Nanobody design against an RNA-binding protein from Desulfuromonadaceae

Target, RNA-binding protein: MLVDFYVGNIAFETTEEELQKLFEVAGKVRSIHMITDHQTGQFKGCAYVKMADVKVREVVDTLDGALLGPRKIEVSEARPQKPGPPARPGSGKKPNRPGKRRL
Starting nanobody, numbered straight along the chain: QVQLQESGGGLVQAGGSLRLSCAASGYGSGRIYMGWYRQAPGKEREFVAAIWVGVITMYADSVKGRFTISRDNAKNTVYLQMNSLKPEDTAVYYCAATRLKRGSHEYWGQGTQVTVSS

Every gain or loss described here is a structure prediction model's judgement of the interface, and none has been tested at the bench.

1. The first design changes Tyr33 to His in CDR1 and Leu100 to Arg in CDR3. The likely effect of this pair is that binding gets weaker, so the starting nanobody remains the current lead. There, the binder's Tyr33 packs against the target's Leu67, on a strand, and its Leu100 against Val25, on a helix. The model does not place the variant reliably enough to read its new contacts. A plausible reason for the loss is that a charged Arg replaces a greasy Leu beside a greasy Val.

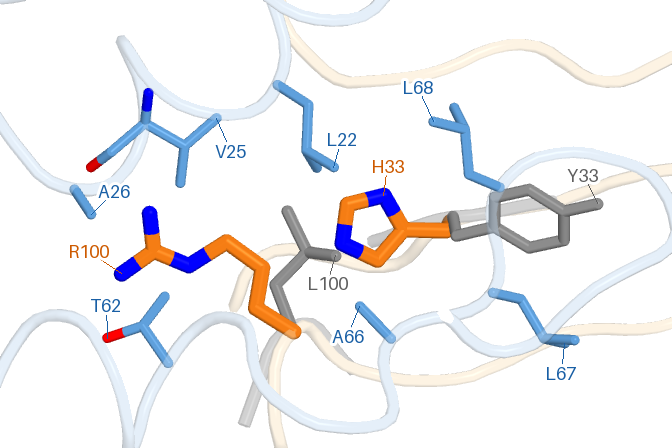
Tyr33 to His and Leu100 to Arg, laid onto the earlier design's pose, with the old side chains gray, the new ones orange and target residues including Val25 and Leu67 blue. In every panel, a dashed line is a polar contact in that particular model; the text goes by what most predictions agree on, which may be fewer bonds.

2. The second design works at the charged end of CDR3, with Arg102 to Gln and Glu106 to Arg. Per the run, this pair appears to compromise binding, and the lead is unchanged. In the lead, the binder's Arg102 forms a salt bridge with the target's Asp64, and its Glu106 forms one with Lys72. The variant's own contacts cannot be read with confidence. Charge probably matters here: Gln is neutral and cannot form a salt bridge with Asp64, while Arg at 106 would set positive against positive at Lys72.

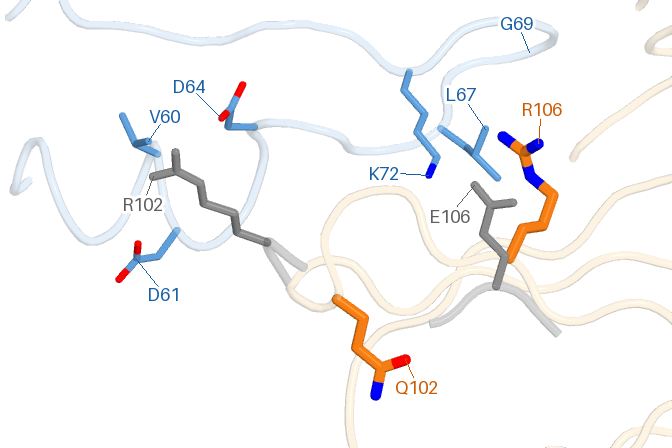
Arg102 to Gln and Glu106 to Arg, laid onto the earlier design's pose, with target residues including Asp61, Asp64 and Lys72.

3. The third design combines Arg31 to Lys in CDR1 with Thr98 to Gln at the start of CDR3. The pair is expected to improve binding by a large margin, and it becomes the current lead. Lys31 keeps the packing on the target's Val25 and adds a side-chain hydrogen bond to that residue's backbone. Thr98 hardly met Leu67, whereas Gln98 packs on it and hydrogen-bonds to the backbone of Gly65 and Leu67. The longer, polar Gln probably helps by reaching strand backbone that Thr could not, though the two substitutions were not separated. Glu106 gives up some packing on Lys72.

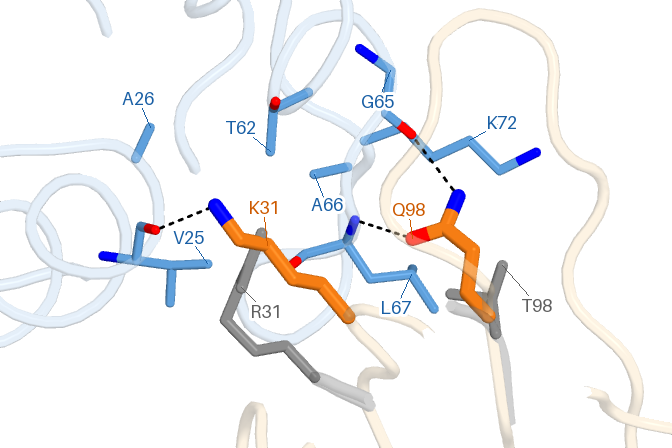
Arg31 to Lys and Thr98 to Gln, with target residues including Val25, Gly65 and Leu67.

4. The next design carries Tyr33 to Phe in CDR1, plus Lys101 to Gly and Gly103 to Asn in CDR3. The likely effect of the three together is that binding gets weaker, and the lead stands. Phe33 still packs on the target's Leu67, and Gly101 gains a backbone-to-backbone hydrogen bond with Asp61. Asn103 finds no lasting partner. Meanwhile the binder's unchanged Arg102 loses its salt bridge with Asp64 and its packing on Val60. That lost charge pairing may outweigh the new backbone bond, but no single substitution can be blamed.

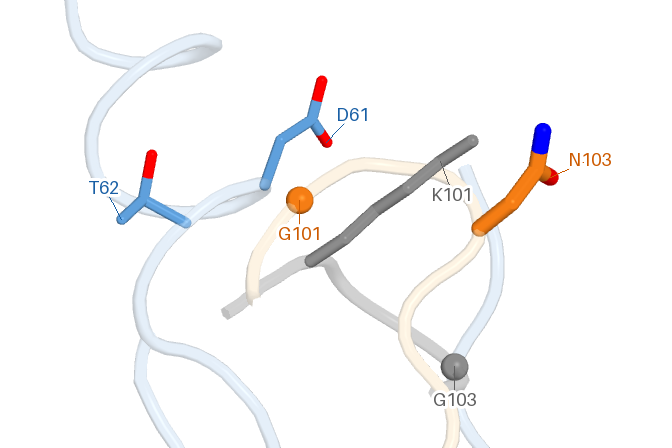
Lys101 to Gly and Gly103 to Asn, with the target's Asp61 and Thr62.

5. This design places Val53 to Leu and Ile56 to Leu in CDR2 alongside Lys101 to Gly in CDR3. Per the run, the trio appears to compromise binding, so nothing is carried forward. Leu53 makes only slight contact with the target's Val25, as Val53 did. Leu56 keeps the packing on Lys21 and adds Glu18, while Gly101 gains nothing lasting. Arg102 exchanges its salt bridge with Asp64 for one with Asp61, and Leu100 picks up Ala66. With contacts both won and lost, the interface does not clearly explain the result.

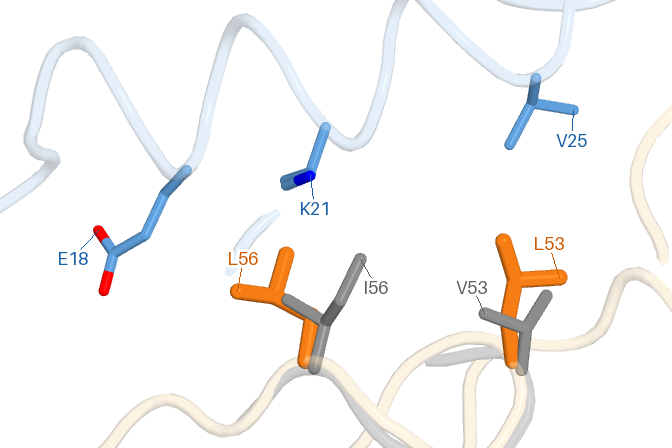
Val53 to Leu and Ile56 to Leu, with the old binder laid onto the new pose and the target's Glu18, Lys21 and Val25 drawn.

6. Here Tyr33 to Phe and Gly103 to Asn return, joined by Glu106 to Leu in CDR3. The combination is expected to weaken binding severely, and the lead is kept. Phe33 holds its place on the target's Leu67, and Asn103 touches Asp64 as lightly as Gly103 did. Leu106 packs on Leu67 but gives up the salt bridge with Lys72. Arg102 also loses its salt bridge with Asp64. The likeliest cost is charge, since a greasy Leu cannot pair with a Lys, though three substitutions share the blame.

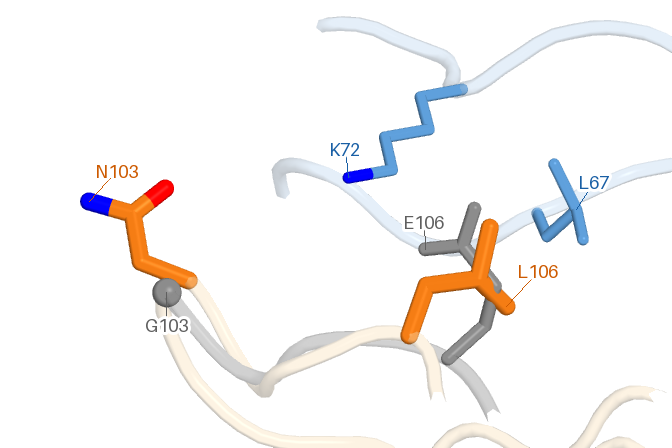
Glu106 to Leu and Gly103 to Asn, with the target's Leu67 and Lys72.

7. This design rebuilds CDR2 with Trp52 to Val, Val53 to Leu and Met58 to Phe. The likely effect of the set is that binding gets stronger, and it becomes the current lead. Val52 keeps only the target's Leu68, where Trp52 also covered Leu22 and Val25. Leu53 now packs on Lys21 and Val25, and Phe58 on Leu68 and Gly69. Tyr33, unchanged, gains packing on Gly69 and a side-chain hydrogen bond to its backbone. Lys31 and Tyr37 lose their hydrogen bonds to the target. One reading is that a smaller residue at 52 lets its neighbors sit closer, but the three were never tried apart.

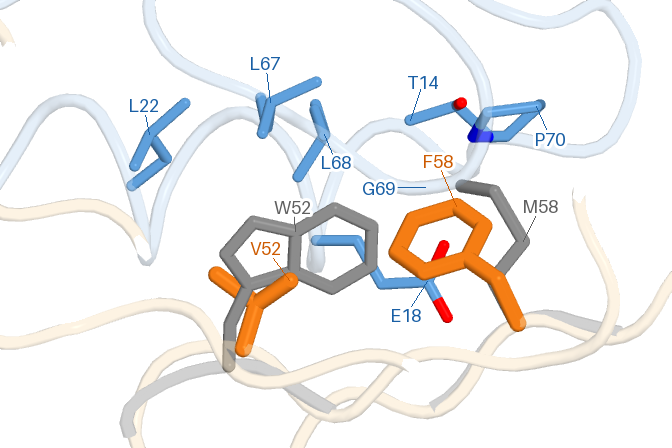
Trp52 to Val and Met58 to Phe, with the old binder laid onto the new pose and target residues including Leu22, Leu68 and Gly69 drawn.

8. The next design pairs Phe58 to Gly in CDR2 with Arg102 to His and Ser104 to Asp in CDR3. Per the run, this set appears to compromise binding badly, and the lead is unchanged. In the lead, the binder's Phe58 packs on the target's Leu68 and Gly69, while Arg102 and Ser104 only graze Asp61 and Asp64. The variant's contacts cannot be read reliably. Gly has no side chain to replace the aromatic ring, which probably accounts for part of the loss.

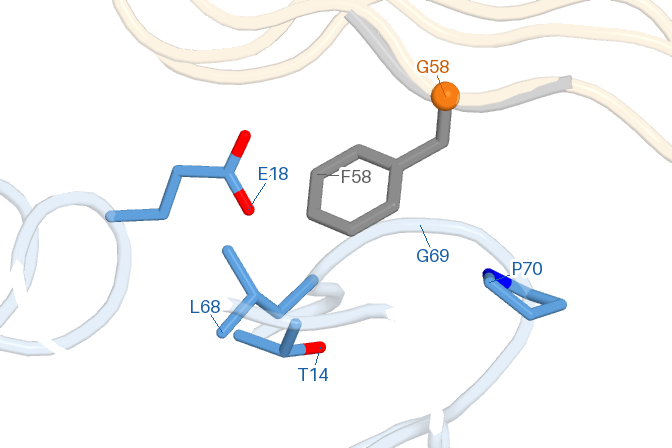
Phe58 to Gly, laid onto the earlier design's pose, with target residues including Glu18, Leu68 and Gly69.

9. Ile56 to Leu and Lys101 to Gly now come back on the rebuilt CDR2. The pair is expected to improve binding, and it becomes the current lead. Leu56 packs on the target's Glu18 and Lys21, just as Ile56 did, and the neighboring Phe58 adds contact with Glu18. Gly101 forms a backbone-to-backbone hydrogen bond with Thr62, where Lys101 made only glancing contact. That new bond may be the gain. Both substitutions were in the fifth design, which had Trp52 and Met58 and fell short, so their value seems to depend on their surroundings.

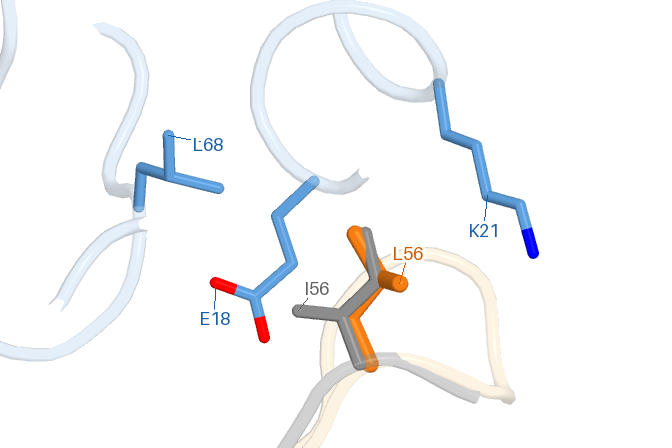
Ile56 to Leu, with the target's Glu18, Lys21 and Leu68.

10. This design takes Tyr33 to Phe in CDR1 and Leu100 to Ile in CDR3. The likely effect of the two is that binding gets weaker, so the lead stands. Phe33 still packs on the target's Leu67 and Gly69, but the hydrogen bond from Tyr33 to the backbone of Gly69 is gone. Ile100 moves its packing from Ala66 to Val25. Phe lacks Tyr's hydroxyl, so the missing bond is a reasonable suspect, though Ile100 may contribute.

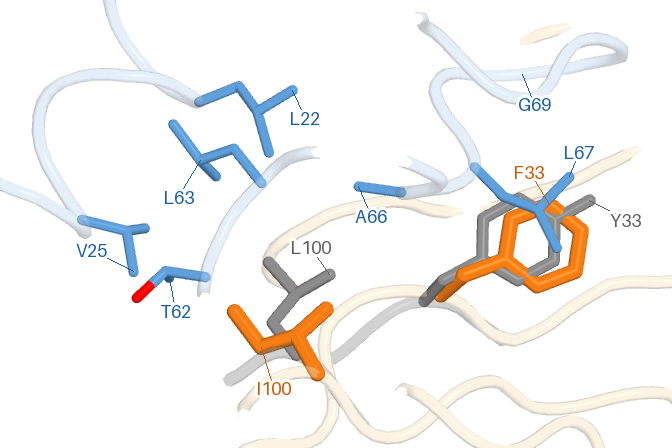
Tyr33 to Phe and Leu100 to Ile, with target residues including Val25, Ala66 and Gly69.

11. Tyr33 to Phe appears again, with Val55 to Asp in CDR2 and Gly103 to Asn in CDR3. Per the run, the three appear to compromise binding heavily, and none is kept. Asp55 gains a salt bridge with the target's Lys21, where Val55 had no lasting contact. Against that, Phe33 loses the hydrogen bond to Gly69, and Gly101 loses its backbone bond with Thr62. Asn103 remains without a partner. The new charge pair evidently does not make up for the rest, though the contacts alone hardly account for so large a drop.

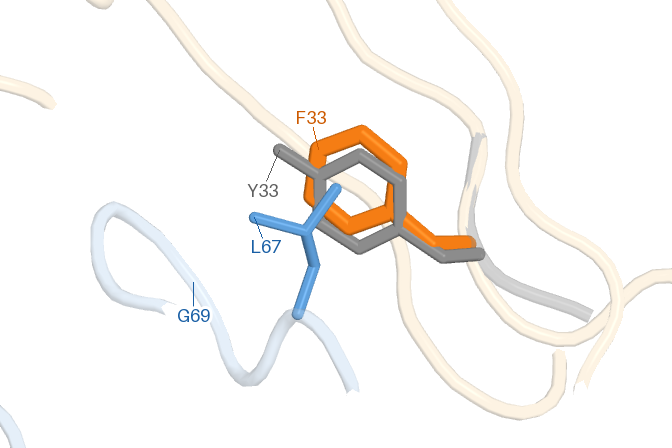
Tyr33 to Phe, with the target's Leu67 and Gly69.

12. Two CDR3 substitutions, Leu100 to Ile and Gly103 to Asn, make up this design. They are expected to weaken binding, and the lead is retained. Ile100 keeps its packing on the target's Ala66 and adds Thr62, while position 103 has no steady contact before or after. Nothing visible in these contacts explains the loss.

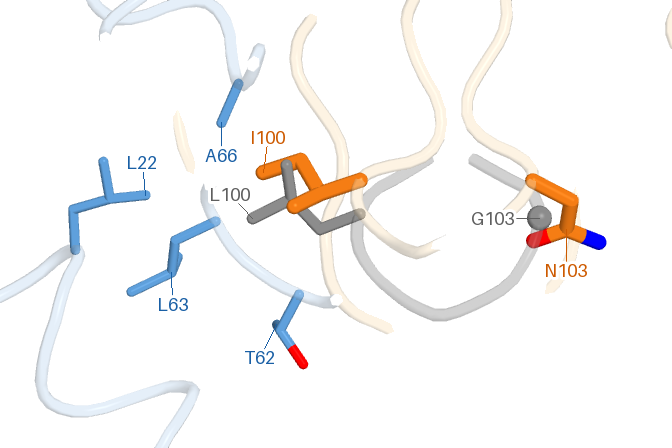
Leu100 to Ile and Gly103 to Asn, with the target's Leu22, Thr62, Leu63 and Ala66.

13. Tyr33 to Phe is now paired with Gly103 to Asn alone. The likely effect of the pair is that binding gets much weaker, and the lead holds. Phe33 keeps the target's Leu67 but loses both the packing on Gly69 and the hydrogen bond to its backbone. Asn103, like Gly103, has no steady contact. The missing hydroxyl at 33 is the likelier cause, though position 103 is not cleared.

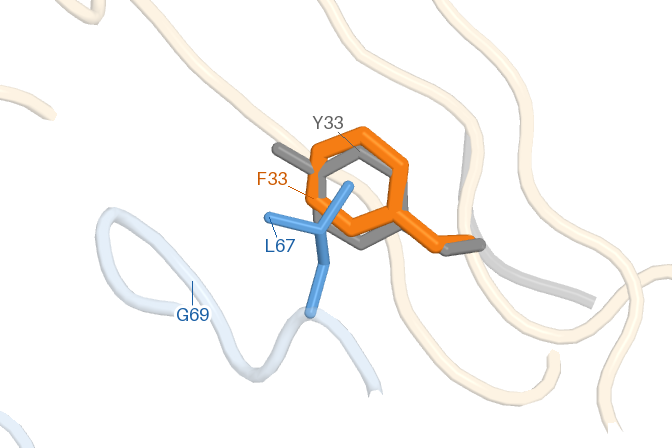
Tyr33 to Phe, with the target's Leu67 and Gly69.

14. Back in CDR2, this design has Leu53 to Pro and Leu56 to Phe. Per the run, the pair appears to compromise binding severely, and the lead remains. Leu53 packed on the target's Lys21 and Val25, whereas Pro53 has no lasting contact. Phe56 trades Glu18 for Leu22 while staying on Lys21. The whole binder shifts: Lys31 and Val55 reach Val25 and Tyr37 bonds to the backbone of Gly69, but Tyr33 no longer packs on Gly69. Rigid Pro may be a poor stand-in for flexible Leu, although Phe56 could equally have caused the shift.

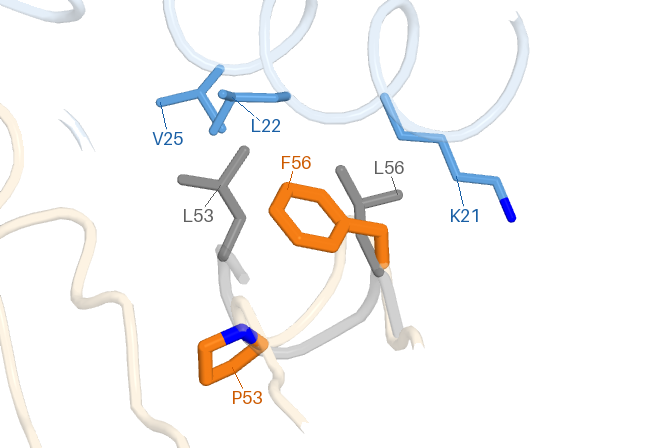
Leu53 to Pro and Leu56 to Phe, with the old binder laid onto the new pose and the target's Lys21, Leu22 and Val25 drawn.

15. This design joins Tyr33 to Phe with Leu100 to Ile and Glu106 to Leu. The trio is expected to weaken binding, and the lead is unchanged. Phe33 keeps only the target's Leu67, Ile100 moves from Ala66 to Thr62, and Leu106 packs on Leu67 in place of the salt bridge with Lys72. Two polar links to the target disappear and only greasy contact replaces them, which probably explains the drop.

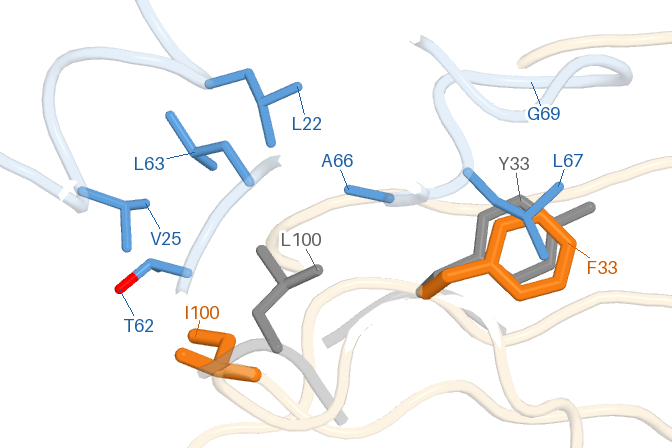
Leu100 to Ile and Tyr33 to Phe, with target residues including Thr62, Ala66, Leu67 and Gly69.

16. Tyr33 to Phe is combined here with Glu106 to Ile. The likely effect of the two is that binding gets much weaker, and the lead stands. Ile106 packs on the target's Leu67 and Lys72 but cannot form the salt bridge that Glu106 makes with Lys72. Phe33 again lacks the contacts with Gly69. The binder shifts, and Leu53 comes away from Lys21. Losing the charge pair and the hydroxyl together is a fair explanation, with their shares unknown.

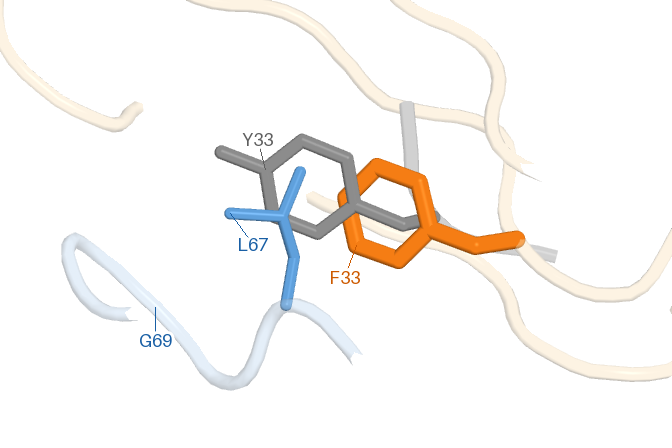
Tyr33 to Phe, with the target's Leu67 and Gly69.

17. This design puts Leu56 to Tyr beside Thr57 to Leu in CDR2. Per the run, the pair appears to compromise binding, and neither is carried forward. Tyr56 leaves the target's Glu18 and Lys21 for Val25, while Leu57 forms a hydrogen bond from its own backbone to Lys21. The binder shifts: Tyr37 and Phe58 gain contacts, but Tyr33 loses Gly69 and Leu53 loses Lys21. The bulkier Tyr may be what disturbs this packing, though Leu57 could share the blame.

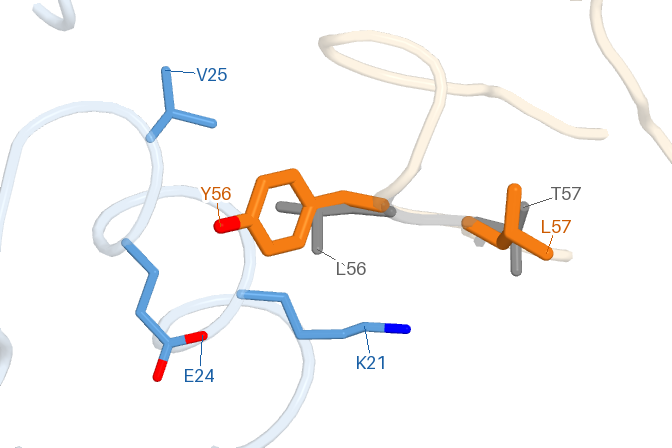
Leu56 to Tyr and Thr57 to Leu, with the old binder laid onto the new pose and the target's Lys21, Glu24 and Val25 drawn.

The best design overall is therefore the one from the ninth round. It is predicted to bind far more strongly than the starting nanobody, and the model is confident of its interface. It carries Arg31 to Lys, Trp52 to Val, Val53 to Leu, Ile56 to Leu, Met58 to Phe, Thr98 to Gln and Lys101 to Gly.

Final design: QVQLQESGGGLVQAGGSLRLSCAASGYGSGKIYMGWYRQAPGKEREFVAAIVLGVLTFYADSVKGRFTISRDNAKNTVYLQMNSLKPEDTAVYYCAAQRLGRGSHEYWGQGTQVTVSS

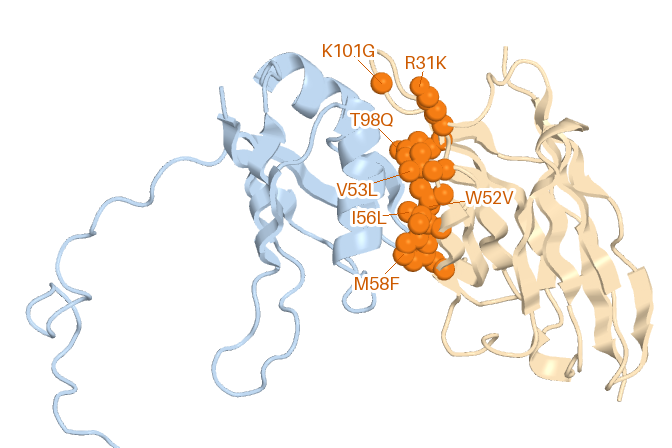
The whole final complex, target pale blue and binder pale orange, with the side chains that differ from the start shown as orange spheres.

What this target wants from a binder, as far as the predictions go, is a greasy CDR2 flanked by a few well-placed polar contacts. On CDR2, they favor Val at 52, Leu at 53 and 56, and Phe at 58, which together cover the target's Glu18, Lys21, Val25, Leu68 and Gly69. These residues seem to work as a set, since Leu53 and Leu56 did not help while Trp52 and Met58 were present. Pro at 53, Phe or Tyr at 56 and Gly at 58 all belonged to losing designs, each with partners.

In CDR1, the predictions favor keeping Tyr33, which offers both an aromatic ring for Leu67 and a hydroxyl for the backbone of Gly69. Phe there never appeared in a winning design, though it was never tested alone.

In CDR3, Gln98 is favored for its hydrogen bonds to the strand backbone at Gly65 and Leu67, and Gly101 for its backbone bond with Thr62, at least beside the rebuilt CDR2. Glu106 is best left acidic to pair with Lys72, because Arg, Leu and Ile all came with losses. Leu100 also looks worth keeping: Arg is a poor match for greasy surroundings, and Ile never helped, for reasons the contacts leave unclear.

Two cautions remain. A new contact is no guarantee of a gain, as the salt bridge from Asp55 to Lys21 shows. And Asn at 103 found no steady partner and never featured in a winning design, so the predictions give no reason to replace Gly there.